User: The target is a helix-turn-helix protein from Sphingomonadaceae, and the binder is a nanobody, each numbered sequentially along its chain.
Target sequence: MDDVKVQVLPDGRVARADAAKFLGYQPKTLAEWHRLGKGPQSRMVGGRRFYHIDDLRTFAQGAAA
Starting nanobody: QVQLQESGGGLVQTGGSLRLSCKASGRDSSIILMAWSRQAPGKQREFVASIFSVLGLTYYSGSVKGRFTVSRDNAKETVYLQMNDLKPEDSAVYYCAAMAKPYSDPDGPPEKYWGRGTQVTVSS

Structure prediction before any mutation:
Amino acid sequence: MDDVKVQVLPDGRVARADAAKFLGYQPKTLAEWHRLGKGPQSRMVGGRRFYHIDDLRTFAQGAAA
Amino acid sequence: QVQLQESGGGLVQTGGSLRLSCKASGRDSSIILMAWSRQAPGKQREFVASIFSVLGLTYYSGSVKGRFTVSRDNAKETVYLQMNDLKPEDSAVYYCAAMAKPYSDPDGPPEKYWGRGTQVTVSS
Repeated sequence: MDDVKVQVLPDGRVARADAAKFLGYQPKTLAEWHRLGKGPQSRMVGGRRFYHIDDLRTFAQGAAA
Repeated sequence: QVQLQESGGGLVQTGGSLRLSCKASGRDSSIILMAWSRQAPGKQREFVASIFSVLGLTYYSGSVKGRFTVSRDNAKETVYLQMNDLKPEDSAVYYCAAMAKPYSDPDGPPEKYWGRGTQVTVSS
């Protein structure tokens, strides 16, 4: 199971590529969800899109797209 | 389509332990997480615990944290809920759930599947 590596920063932030791996989707899928106003919550930090691990959990546990 | 079957429920005394199992079958989709919820008579179904396929991360409701442990046997597609130090308020039907990618739409949001439930009764 651990052949998939996902980096979670100490404060719980996860870059889009790692968020996609965590959920089992592609990064472009998360990008498209964001453009469409759906998917897990995210924010820009220093010009990069980050997700919080708690928001990924909330999305997966209660997803309605 | 995912099919879920719970087992291991029963009657136990306060302070006792039980271990629930949930086996997933009929899978055509990748499971993102499996979870346990419970519903006592006259109450809303509430989240108990979850375990994610990636990293094996676990999450617990405040009411069970420290007493319950969720784990997974990937070879058998089975998730367990070890319930220790049981209290009468833990009495409920326990449901297994899975969130999985849609088989026919790889870009679709996760779909939720429920088991039939297993009764846990904790006597005073």
The verdicts on binding here come from how the interface looks in predicted structures, so poses and outcomes alike are computed, not measured. Take the starting nanobody as the template, meaning the running best. What does L57P + P109L + E111Y do to it?

Expert: In the template, L57 in CDR2 packs against the target's F22 and I53. In CDR3, P109 only grazes the target's Y25 and W33, and E111 has no steady contact. The triple substitution is predicted to be severely damaging, so the template stays. The model gives no trustworthy placement for any of the three new side chains. Proline's rigidity at 57 may be part of the problem, but the round can't separate the three effects.

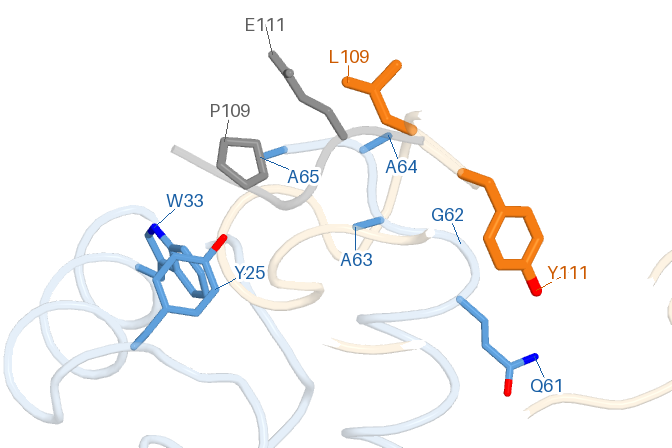
P109L and E111Y laid onto the earlier design's pose, with old side chains in gray, new ones in orange and the target's Y25, W33, Q61, G62, A63, A64 and A65 in blue. These views use one predicted model apiece and draw its polar contacts as dashes; only those that persist from model to model count as bonds in the text.

User: Next is K101R, also in CDR3. What is K101 doing beforehand?

Expert: Its side chain hydrogen-bonds to the backbone of the target's G24 and lies against Y25. With arginine, predicted affinity increases, and K101R joins the template. R101 keeps the hydrogen bond and the Y25 contact and adds packing on G24. A likely reason is that arginine keeps the positive charge while offering a larger polar group.

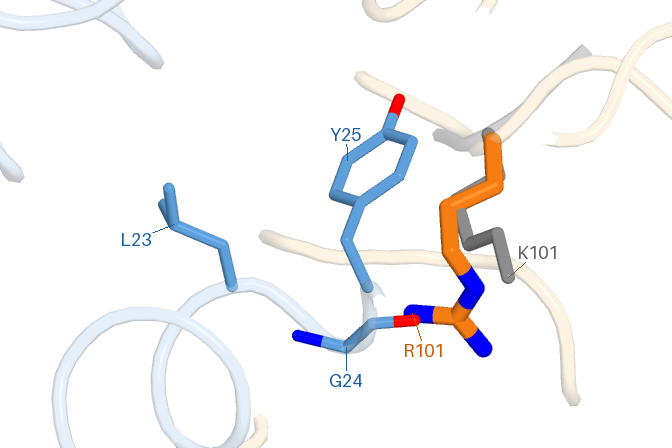
K101R beside the target's L23, G24 and Y25.

User: What about I32F in CDR1?

Expert: I32 packs on the target's L23, a greasy contact that phenylalanine could in principle also make. Yet the variant ranks far lower, and the template is unchanged. F32 has no confidently modelled position, so there are no new contacts to interpret. The bulkier ring may not fit easily here.

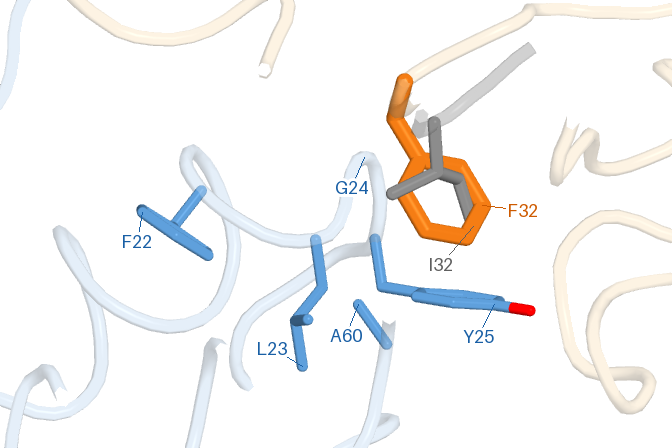
I32F near the target's F22, L23, G24, Y25 and A60.

User: Back at 101, how does R101V fare?

Expert: R101 is holding the G24 backbone through a hydrogen bond and packing on G24 and Y25. Valine is a much poorer predicted binder, and R101 stays. The model finds no reliable pose for V101. Valine's side chain has neither charge nor hydrogen-bonding ability, so it can't replace what arginine does.

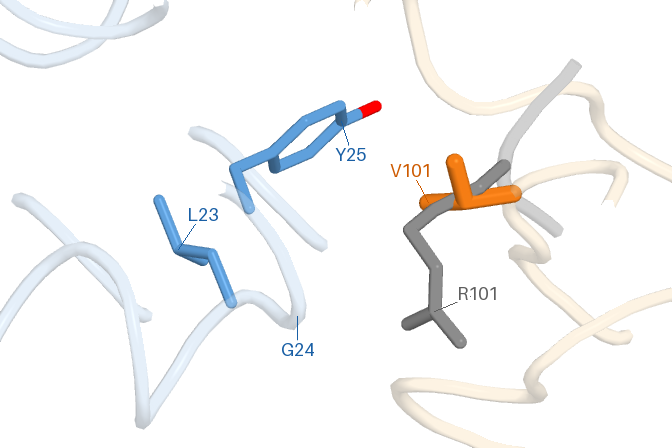
R101V beside the target's L23, G24 and Y25.

User: And S50T, in CDR2?

Expert: S50 hydrogen-bonds to the target's Q61. The substitution is predicted to be tolerated, with essentially no change in rank, and the template keeps serine. T50 makes the same hydrogen bond, which fits the fact that both residues carry a hydroxyl.

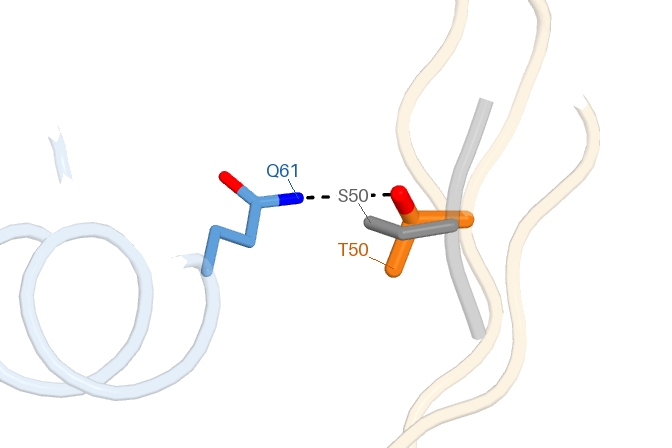
S50T facing the target's Q61.

User: F52Y adds a hydroxyl to a CDR2 aromatic. What does that do?

Expert: F52 packs on the target's F22, R57 and A60. Tyrosine is predicted to diminish binding, so F52 remains. Y52 still packs on F22 and R57 but no longer on A60. The added polar group probably suits this largely greasy spot less well.

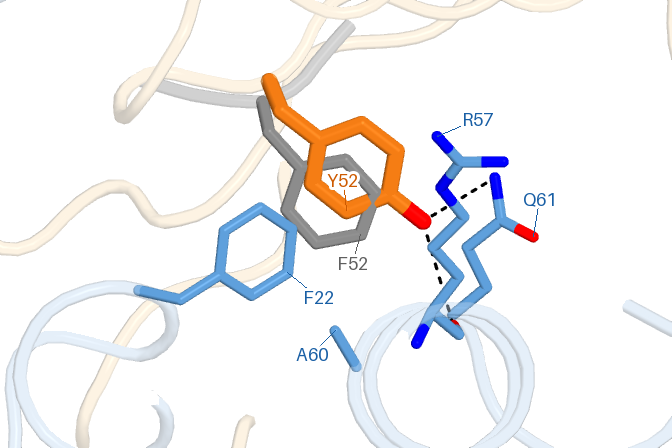
F52Y among the target's F22, R57, A60 and Q61.

User: If valine fails at 101, could a small polar residue serve? Try R101S.

Expert: The residue being replaced bonds to the G24 backbone and packs on G24 and Y25. Serine ranks lower, though not as drastically as valine did, and the template stands. S101 hydrogen-bonds to the target's Y25 and packs on it, but the G24 bond is gone, and so is the one from S50 to Q61. Serine is polar but short and uncharged, which probably makes it a weak substitute.

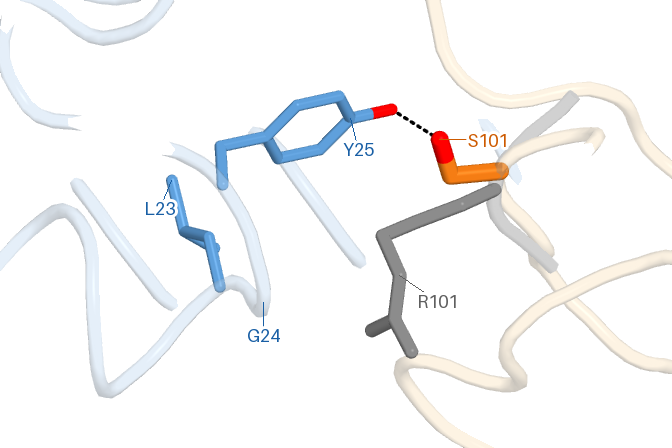
R101S beside the target's L23, G24 and Y25.

User: Its neighbour next: P102G.

Expert: P102 makes only marginal contact with the target's Y25. Even so, glycine is a poorer predicted binder, and the proline is kept. G102 touches Y25 just as lightly, so the contacts don't explain the drop. Glycine's greater flexibility may loosen the CDR3 loop.

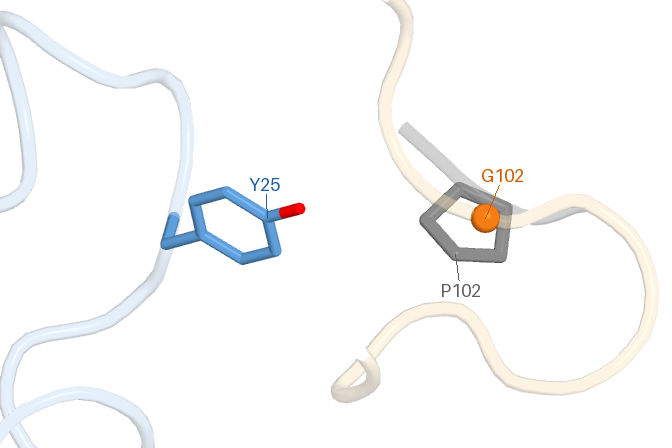
P102G near the target's Y25.

User: Now three at once: S50R + L57I + P109G.

Expert: These replace the serine bonded to Q61, the leucine packed on F22 and I53, and the proline grazing Y25 and W33. Predicted affinity decreases sharply, and none of the three is adopted. No new side chain has a dependable pose. Arginine at 50 is far bulkier than serine and charged, a plausible source of trouble, but the blame can't be assigned from this round.

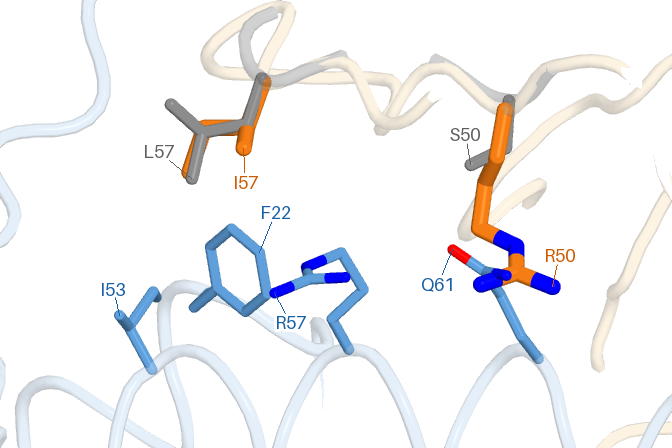
S50R and L57I laid onto the earlier design's pose, with the target's F22, I53, R57 and Q61.

User: Then take 109 alone, with P109K.

Expert: P109 still has only slight contact with the target's Y25 and W33. On its own, lysine is predicted to be strongly damaging, and P109 stays. K109 isn't placed with confidence. Trading a rigid, nonpolar residue for a long, charged one probably disturbs the loop, even where the original touches little.

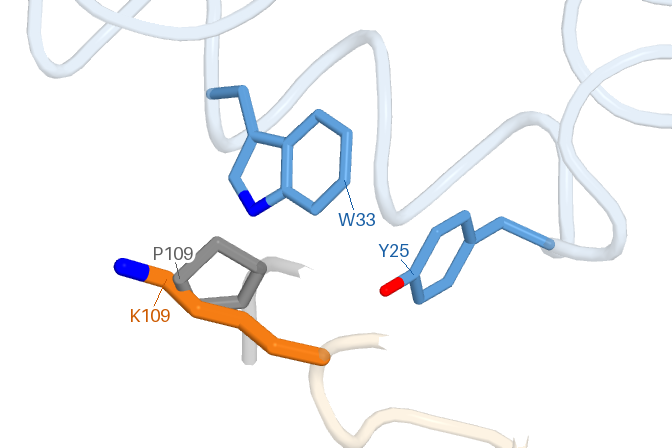
P109K near the target's Y25 and W33.

User: V54I is gentler, just a slightly larger greasy side chain in CDR2. Does it help?

Expert: V54 packs on the target's V4 and F22. Isoleucine ranks lower, and valine is retained. I54 actually touches more, packing on V4, V6 and F22, so the contact list doesn't account for the loss. The extra bulk may be a tight fit.

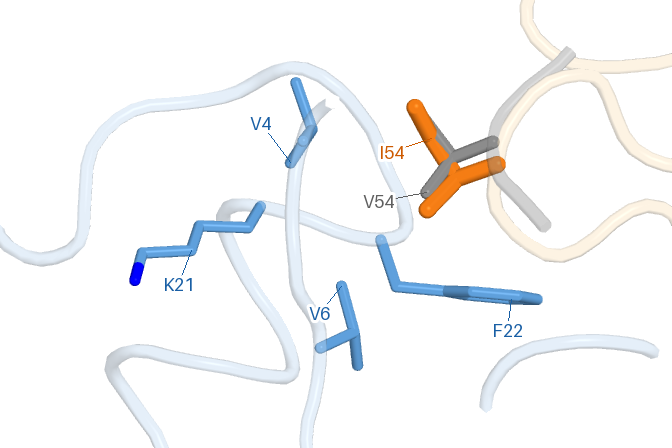
V54I against the target's V4, V6, K21 and F22.

User: At 52, what if the ring goes altogether, as in F52L?

Expert: F52 is the residue packed on F22, R57 and A60. Leucine is predicted to be far worse than phenylalanine, a bigger fall than tyrosine caused, and the template doesn't change. L52 has no confident pose. Leucine is greasy but not aromatic, so the flat ring itself seems to matter.

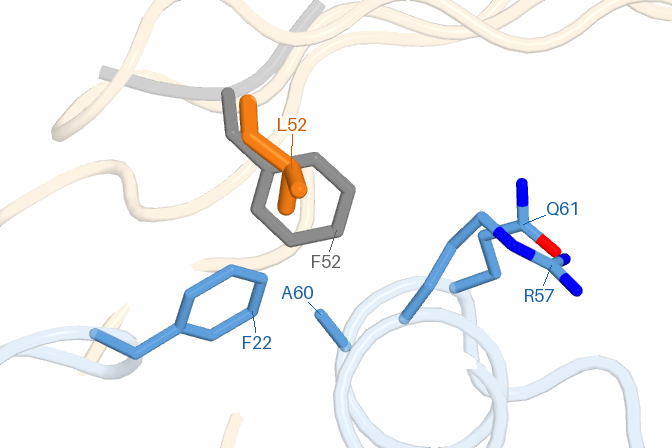
F52L among the target's F22, R57, A60 and Q61.

User: M99L, in CDR3?

Expert: M99 packs on the target's A63 and A64. Leucine is predicted to diminish binding, and methionine stays. Yet L99 packs on A60, A63 and A64, and the binder's K112 gains a contact with A65. More contact comes with a lower rank, and the contacts offer no explanation.

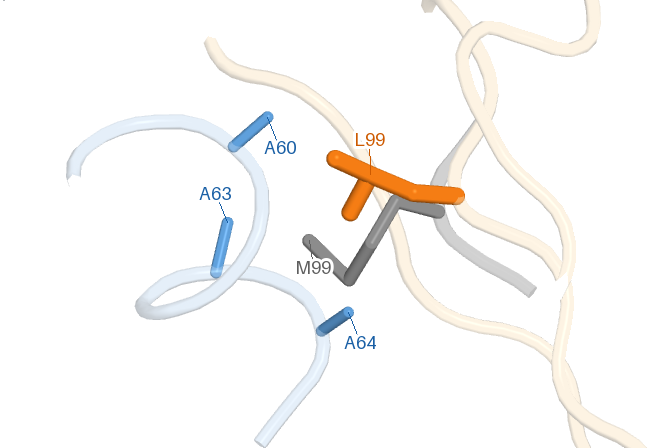
M99L against the target's A60, A63 and A64.

User: S53R puts a charge into CDR2. Does S53 touch anything?

Expert: It has no steady contact with the target. Arginine is nevertheless predicted to boost binding, and S53R is carried forward. R53 shows no steady contact in this round's model either, so the gain isn't explained by a visible partner. A positive charge near an acidic target residue such as D2 might help at longer range.

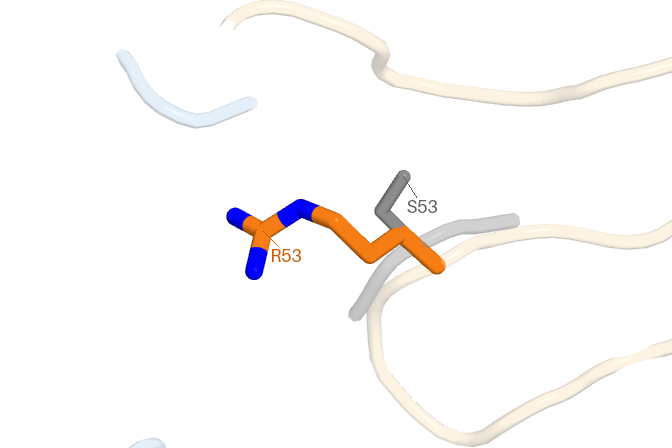
S53R, with no target residue close enough to be drawn.

User: With the template changed, does I32F behave differently?

Expert: I32 is still packed on L23. The substitution is again predicted to be heavily damaging, and isoleucine stays. This time F32 is placed, packing on the target's L23 and A60, and V54 gains V6. But R101 loses its packing on G24, and D107 loses its backbone hydrogen bond to W33. The larger ring may gain locally while upsetting CDR3.

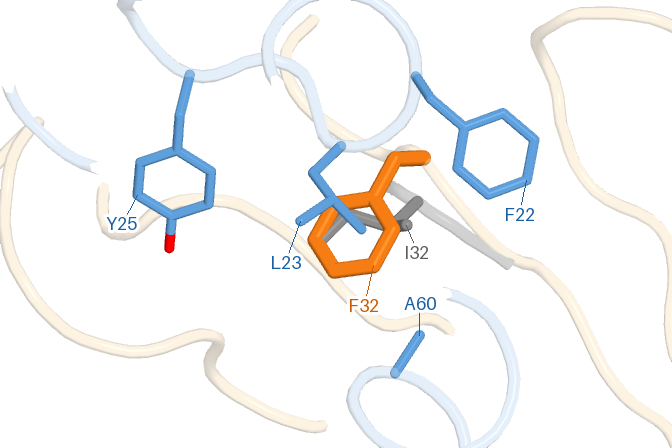
I32F near the target's F22, L23, Y25 and A60.

User: L57F also swaps an aliphatic side chain for a ring. How does it rank?

Expert: L57 sits on the target's F22 and I53. Phenylalanine ranks below it, so L57 remains. F57 keeps both contacts and adds R57, while the binder's Y59 gains a hydrogen bond to R57 and packing on Q61. Against that, R101 loses its packing on G24. The bigger ring may cost more in fit than its added contacts return.

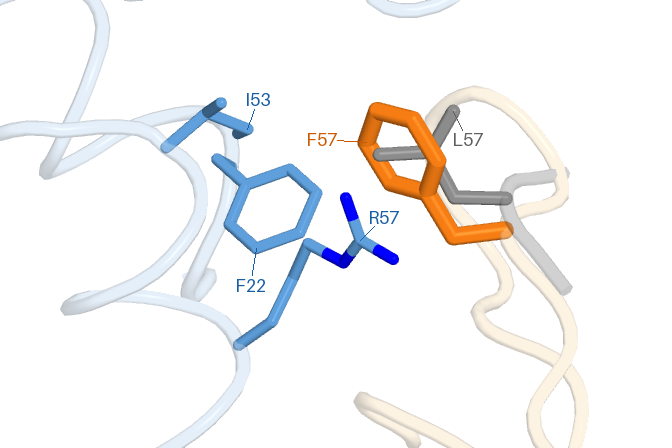
L57F against the target's F22, I53 and R57.

User: Here is I32F once more, but in company: I32F + M99I + K112A.

Expert: I32 packs on L23, M99 now only brushes A60, and K112 has no steady contact. Together the three are predicted to be advantageous, and all are carried forward. F32 packs on L23 and A60, I99 on A60, and A112 on A63 and A64. Elsewhere F52 swaps A60 for L56, V54 gains V6, W114 gains A64, and L33 loses A60 and Q61. Small, nonpolar A112 suits the target's alanines, and the trio may make room for the ring, but no single member can claim the credit.

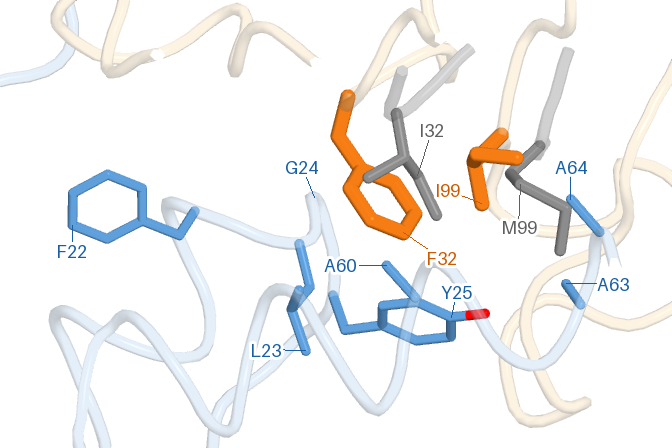
I32F and M99I near the target's F22, L23, G24, Y25, A60, A63 and A64.

User: And F32Q + Y59L + A100V on that new template?

Expert: F32 packs on L23 and A60, Y59 packs on the target's R57, and A100 barely reaches Y25. The set is a far poorer predicted binder, and the template holds. Q32 keeps only L23, L59 merely skims R57 and Q61, and V100 has no steady contact. I99 also loses A60. Losing two aromatic rings may well hurt, though the three effects can't be told apart.

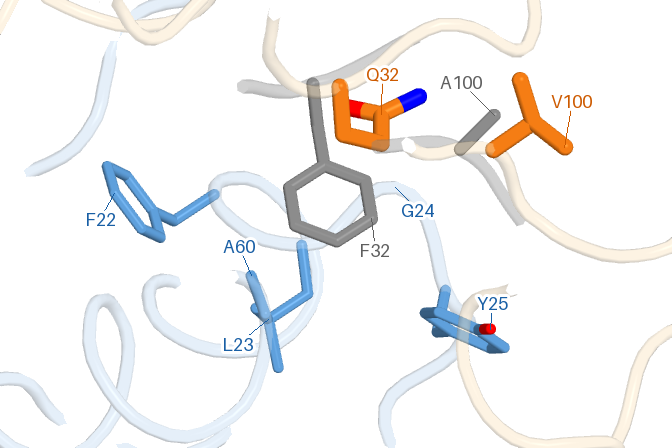
F32Q and A100V near the target's F22, L23, G24, Y25 and A60.

User: What about D28N in CDR1?

Expert: D28 has no steady contact with the target. Removing its charge leaves the predicted ranking about level, and the template keeps D28. N28 makes no steady contact either, consistent with a position outside the interface.

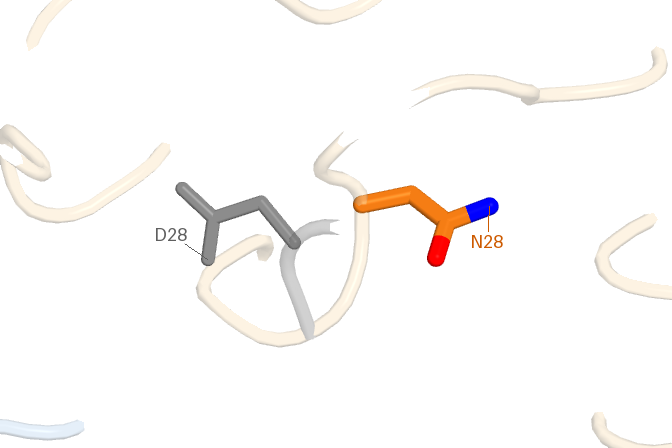
D28N, with no target residue close enough to be drawn.

User: So which design stands at the end, and what does this target want from a binder?

Expert: The best is the template carrying K101R, S53R, I32F, M99I and K112A, predicted to be a far better binder than the start.
Final nanobody: QVQLQESGGGLVQTGGSLRLSCKASGRDSSIFLMAWSRQAPGKQREFVASIFRVLGLTYYSGSVKGRFTVSRDNAKETVYLQMNDLKPEDSAVYYCAAIARPYSDPDGPPEAYWGRGTQVTVSS

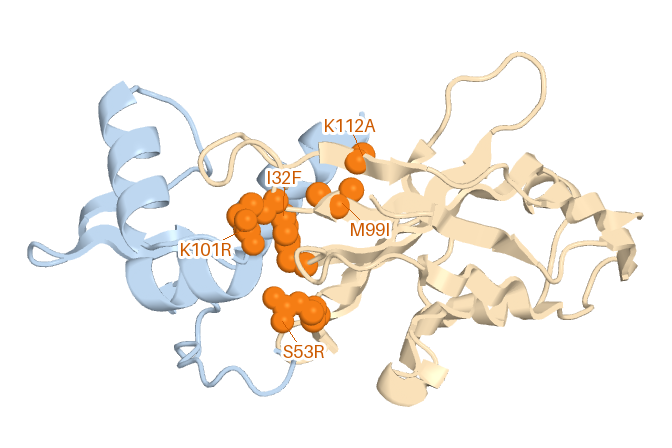
The whole final complex, with the target in pale blue, the binder in pale orange and the changed side chains as orange spheres.

The predictions favor a greasy CDR2 surface: phenylalanine at 52, where both tyrosine and leucine rank lower, valine at 54 and leucine at 57, facing the target's F22 and its neighbours. Extra bulk at 54 or 57 adds contacts but not rank. Position 50 wants a small hydroxyl residue to bond Q61, and serine and threonine do equally well.

In CDR3, position 101 wants a long, positively charged side chain to reach the G24 backbone, with arginine ahead of lysine and both serine and valine behind. D107 supports this loop with a hydrogen bond to T29 and a backbone one to W33, though it was never varied. The prolines at 102 and 109 are best left alone despite their faint contacts.

Arginine at 53 is favored, and in the final model it forms a salt bridge with the target's D2, a plausible but late-appearing reason. Phenylalanine at 32 is favored only alongside I99 and A112; alone, it ranks far lower both times. Above all, a longer contact list doesn't guarantee a better predicted binder.